# Fitting a minibinder to casein kinase II subunit beta

How can a small helical protein cover greasy side chains while accommodating the charges around them? This site on casein kinase II subunit beta from Schizosaccharomyces pombe poses that problem, with aromatic rings on a helix flanked by acidic loops. Every structure and binding outcome here is computed, and none is measured.

Target: MQLYSSESESDDSQYWVDWFLGLKGNEFFCEVDEDFIQDRFNLTGLSHEVPHYSQSLDLILDVLDPDLPEEVQDEVEASARHLYGLIHARYILTAQGLYKMLEKYKKCDFGHCPRVLCNGQPMLPVGLSDIAHTKSVKLYCPRCEDVYTPKSQRHASIDGAYFGTSFPHMLFQVYPELAVPKSQERYIPRIFGFKVHSYSATFKKQDVYKEKQKKRLQGAEAESKNKLAIT

Starting binder, 67 residues: SGLSREELVALLKRRIIRFMQENDLTFRELQKAKKAIKEGNPNDPELYEAVFERLKAVAEERRRAAQ

Each mutant is made from, and compared with, the working design, meaning the best so far. Residues belong to the binder unless marked as the target's.

## 1. R28->S

Is my colleague right that the R28->S mutant binds more poorly than the starting design?

Result: No, predicted binding is comparable. In helix 2, arginine rests against target Q73, whereas serine hydrogen-bonds to target D74. The binder shifts, and gains and losses elsewhere may cancel. R28 stays.

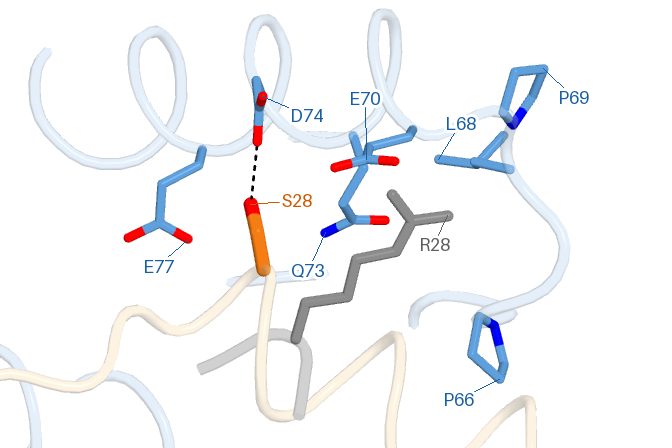
R28->S, old side chain gray and new orange, with target residues including Q73 and D74 in blue. Each close-up shows one of several predicted models, with close polar atoms joined by dashes; the text counts only contacts that most of the models share.

## 2. F27->V

Does F27->V make the binder stickier?

Result: Yes, it is predicted to be far stickier. In helix 2, valine keeps phenylalanine's contacts with target Y15, W16 and W19 but not L59. The smaller side chain may let helix 1 settle better, since K13 gains a hydrogen bond to target S13, and Q21 to the backbone of target D18 and W19. This mutant becomes the working design.

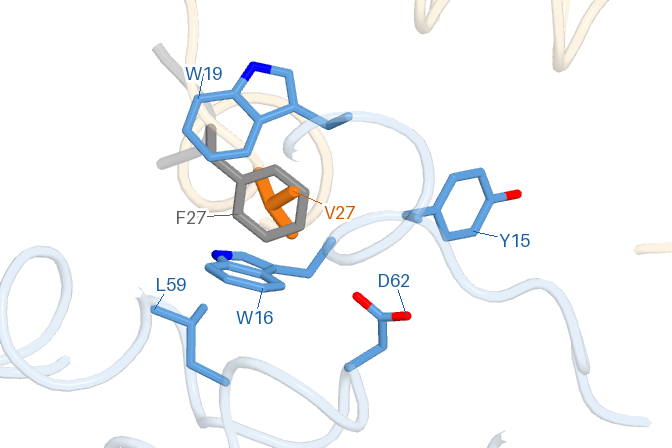
F27->V with target Y15, W16, W19 and L59.

## 3. E22->D

Imagine changing only E22->D. How would affinity compare?

Result: Predicted affinity is slightly higher, and D22 is carried forward. This helix 1 side chain shortens but keeps its charge. Neither version touches the target steadily, so contacts do not explain the gain.

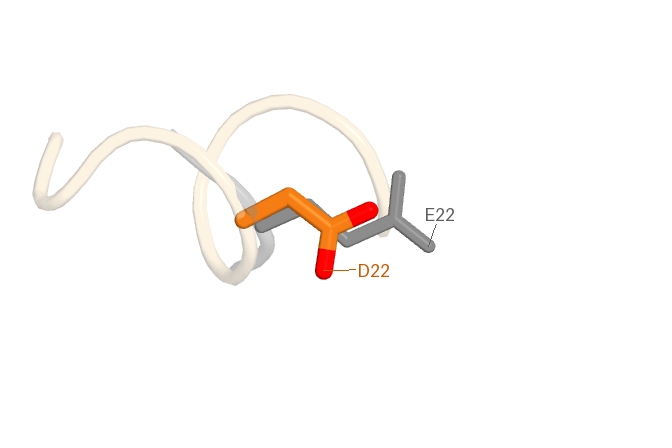
E22->D, with no target residue close enough to draw.

## 4. V27->Y

Suppose someone swaps in V27->Y. Is that an upgrade?

Result: No, it is a large predicted downgrade, so V27 stays. Tyrosine reaches beyond target Y15 and W16 to W19 and L59, and hydrogen-bonds to target D62 and the W16 backbone. However, K13 loses its salt bridge to target D11, and I17 leaves target Y15. The bulky ring may unseat helix 1.

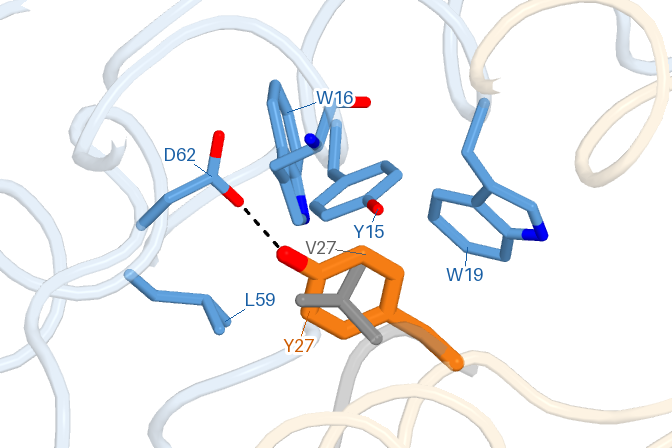
V27->Y with target Y15, W16, W19, L59 and D62.

## 5. P42->S

Would P42->S help or hurt the interaction?

Result: It is predicted to hurt greatly, and P42 remains. This loop proline lies against target E9, S10 and D11. Serine still touches target D11 and hydrogen-bonds to the backbone of target E7 and S10, but K13 loses its bonds to target D11 and S13. Proline's rigidity may keep this region aligned.

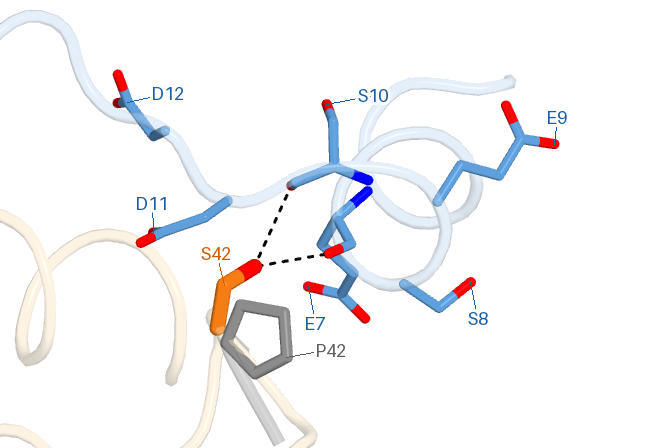
P42->S with target E7 through D12.

## 6. R14->K

Should I expect R14->K to leave binding intact or change it?

Result: Expect a slight change for the better, and K14 joins the working design. Both residues are positive, and neither makes a lasting target contact from helix 1. N43 loses a hydrogen bond to the backbone of target S8, which hardly explains an improvement.

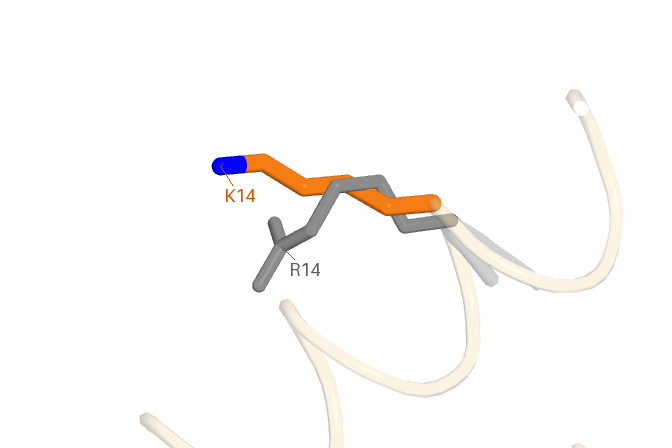
R14->K, with no target residue within drawing range.

## 7. F52->Y

My colleague thinks F52->Y weakens binding. Is that true?

Result: No, computed binding is about the same. Neither ring engages the target steadily from helix 3, although T26 gains a hydrogen bond to target Q73. The added hydroxyl seems tolerated, but F52 stays.

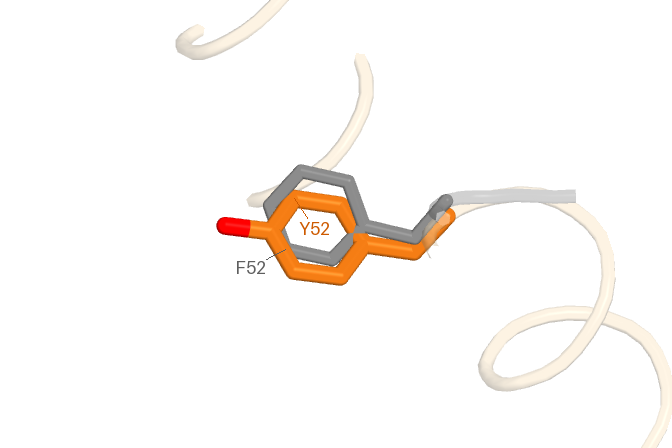
F52->Y, with no target residue near enough to show.

## 8. V27->Y

With K14 in place, does V27->Y make the binder stickier?

Result: No, it is modelled as far less sticky. Tyrosine again adds contacts with target W19, L59 and D62, but the binder shifts, parting I17 from target Y15 and M20 from target W19. Extra contacts at one position apparently cannot repay the disruption around it. V27 is kept.

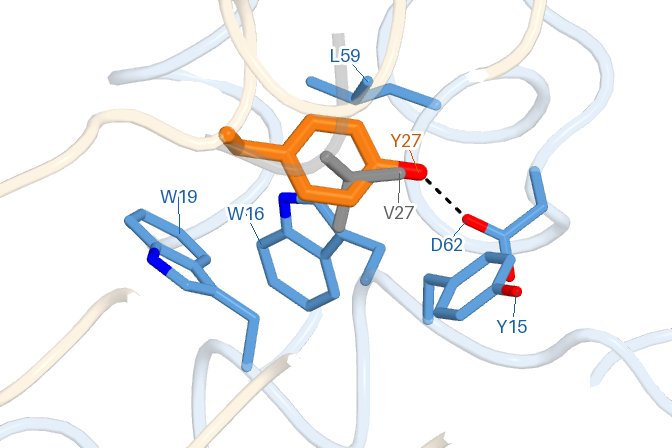
V27->Y beside target Y15, W16, W19, L59 and D62.

## 9. T26->I

Picture a mutant differing only by T26->I. How does its affinity compare?

Result: Predicted affinity is far lower, so T26 stays. Threonine, in the loop before helix 2, leans on target W19. With isoleucine, the binder cannot be placed reliably. Added bulk or the missing hydroxyl could be responsible.

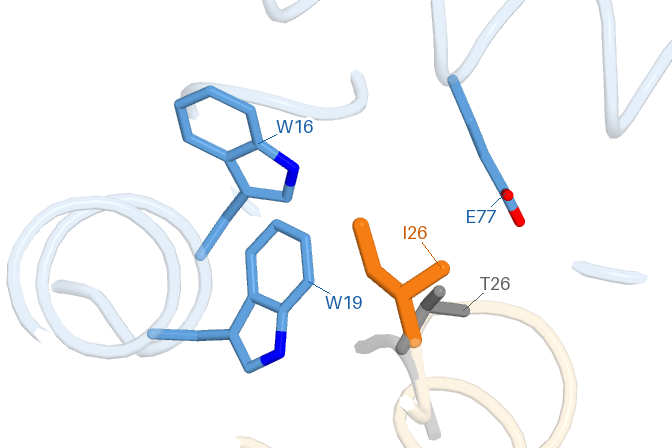
T26->I with target W16, W19 and E77.

## 10. N43->Y

Would swapping in N43->Y be an upgrade?

Result: No, the prediction is more of a wash. The loop asparagine has no steady target partner, while tyrosine lies against target E9 and S10 and hydrogen-bonds to the latter's backbone. Losses elsewhere, at target W19 and L23, may offset this. N43 stays.

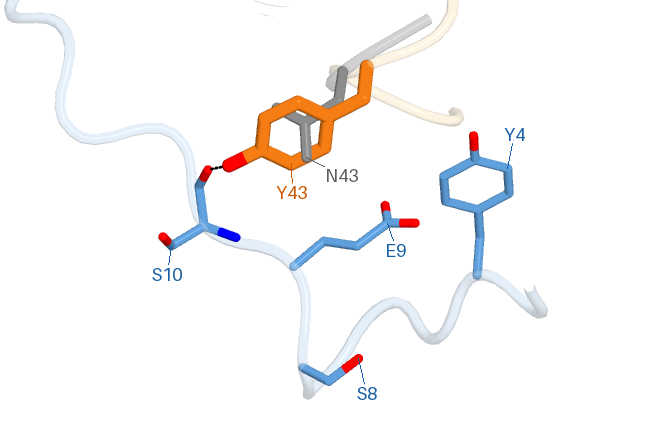
N43->Y with target Y4, S8, E9 and S10.

## 11. M20->L

Does M20->L help or hurt?

Result: Neither, according to the prediction. Methionine in helix 1 touches target W19, and leucine loses that contact. The binder repositions, with K13 trading its salt bridge to target D11 for one to target D18, perhaps in compensation. M20 remains.

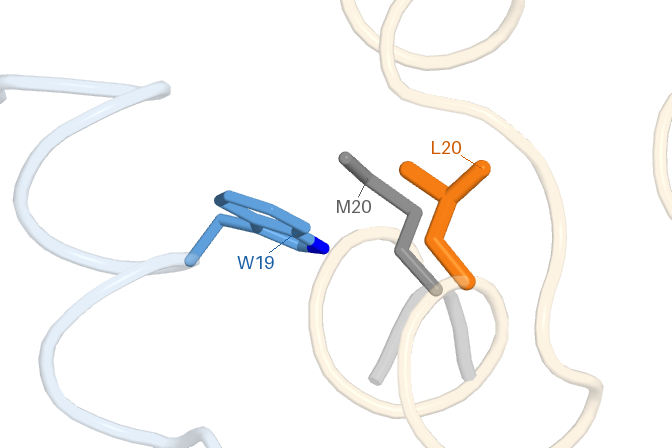
M20->L with target W19.

## 12. K32->I

Should K32->I leave binding intact or change it?

Result: It changes predicted binding for the worse, so K32 stays. Both side chains meet target P66 from helix 2, but other contacts rearrange, and V27 parts from target Y15. Removing a positive charge beside an acidic target loop may contribute.

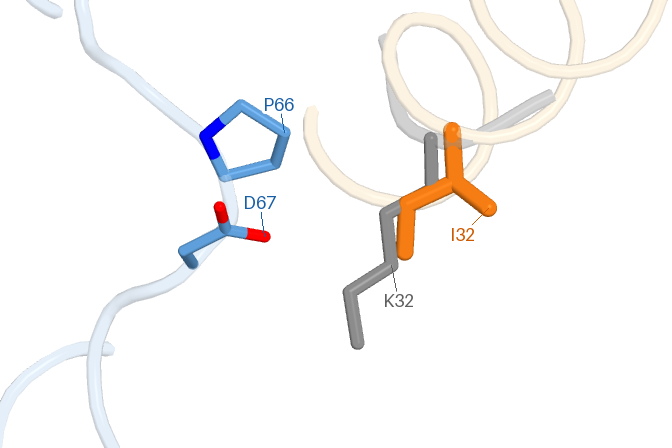
K32->I with target P66 and D67.

## 13. Q21->R

Does the Q21->R mutant bind more poorly, as my colleague suspects?

Result: Yes, predicted binding is far poorer. Both residues touch target G22 and L23 from helix 1, but the hydrogen bond to the target backbone moves from W19 to G22. M20, L25 and T26 all lose hold of target W19, suggesting that the longer arginine displaces this segment. Q21 is retained.

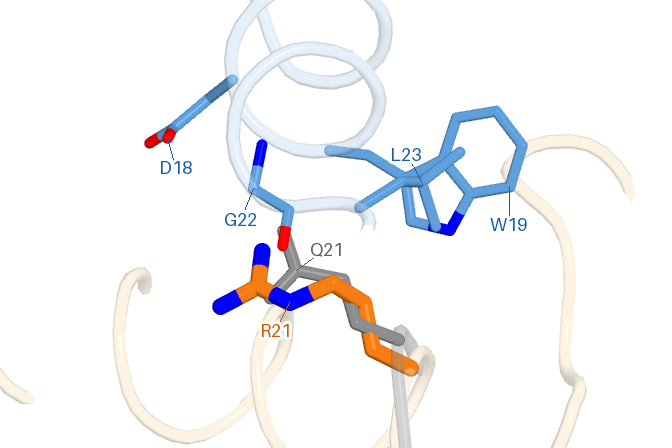
Q21->R with target W19, G22 and L23.

## 14. K35->N

Is the binder stickier with K35->N?

Result: No, it is predicted to be much less sticky. Lysine in helix 2 forms a salt bridge with target D67, which the shorter, neutral asparagine cannot replace. That may be why no dependable bound arrangement emerges. K35 stays.

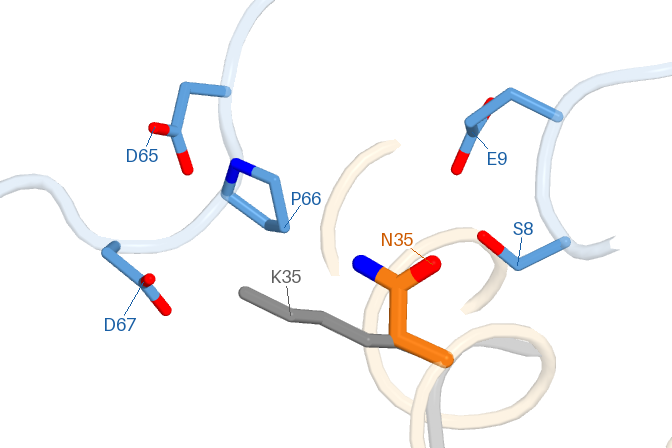
K35->N with target D65, P66 and D67.

## 15. K32->E

Imagine the working design with K32->E alone. How would affinity compare?

Result: Computed affinity is far lower, and K32 remains. Lysine rests on target P66, while the glutamate mutant has no trustworthy placement. Repulsion from target D67 is plausible, since reversing this charge costs more than removing it with isoleucine.

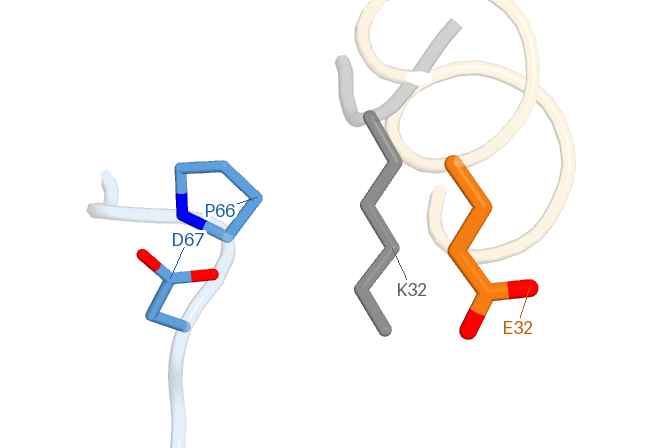
K32->E with target P66 and D67.

## 16. N41->T

Suppose N41->T goes in. Is that an upgrade?

Result: No, it is a predicted downgrade, so N41 stays. Neither loop residue holds a steady target contact. Elsewhere, R28 packing moves from target P66 to L68, but the contacts offer no clear cause.

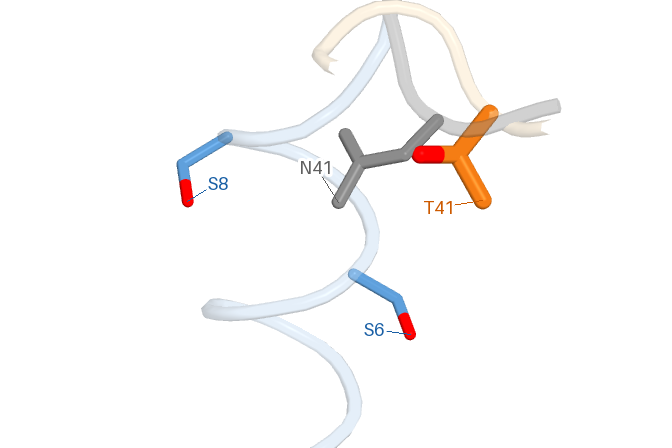
N41->T with target S6 and S8.

## 17. K34->Q

Would K34->Q help or hurt the interaction?

Result: It is expected to hurt badly, and K34 is kept. This helix 2 lysine pairs with target D11, whereas the glutamine mutant settles into no convincing complex. Loss of the salt bridge is a likely reason.

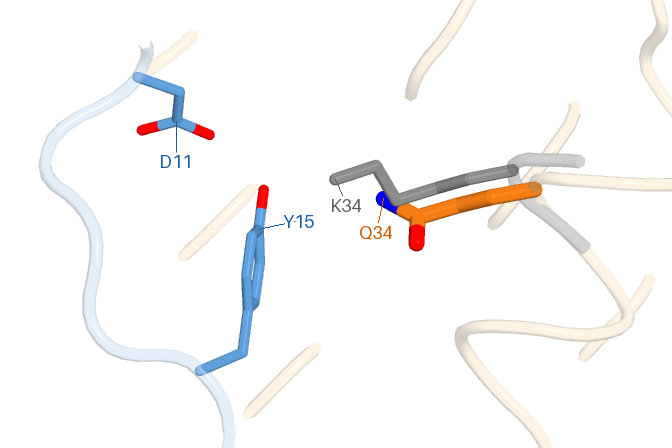
K34->Q with target D11 and Y15.

## What this target wants

The best design overall carries F27->V, E22->D and R14->K. Its predicted binding is far better than the starting design's, with moderate confidence in the modelled interface.

Final binder: SGLSREELVALLKKRIIRFMQDNDLTVRELQKAKKAIKEGNPNDPELYEAVFERLKAVAEERRRAAQ

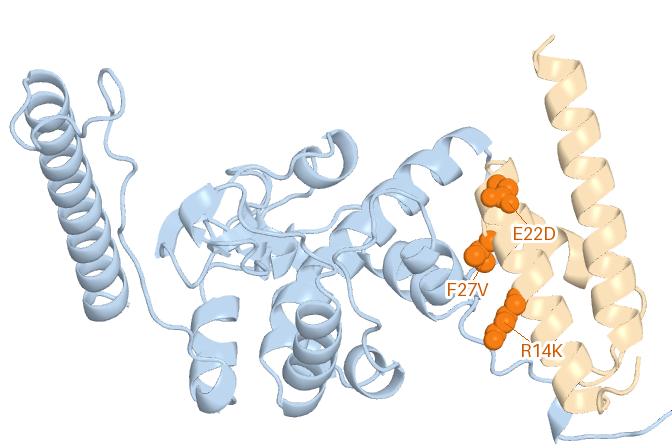
The final complex, target pale blue and binder pale orange, with side chains that differ from the start as orange spheres.

The predictions favor a compact hydrophobic residue at binder position 27, against target Y15 and W16, where valine fares far better than phenylalanine or tyrosine. I17 and L30 also cover the aromatic patch, though neither is varied here. Around target W19, the preference is for glutamine at 21, hydrogen-bonding to the backbone, and a small polar threonine at 26, while position 20 tolerates leucine.

At the acidic edges, the predictions favor positive charge: K13 and K34 pair with target D11, K35 pairs with target D67, and K32 sits on target P66. Proline suits position 42, beside target E9 and D11. They argue against aromatic bulk at 27, arginine at 21, isoleucine at 26, threonine at 41, serine at 42, and giving up the positive charge at 32, 34 or 35.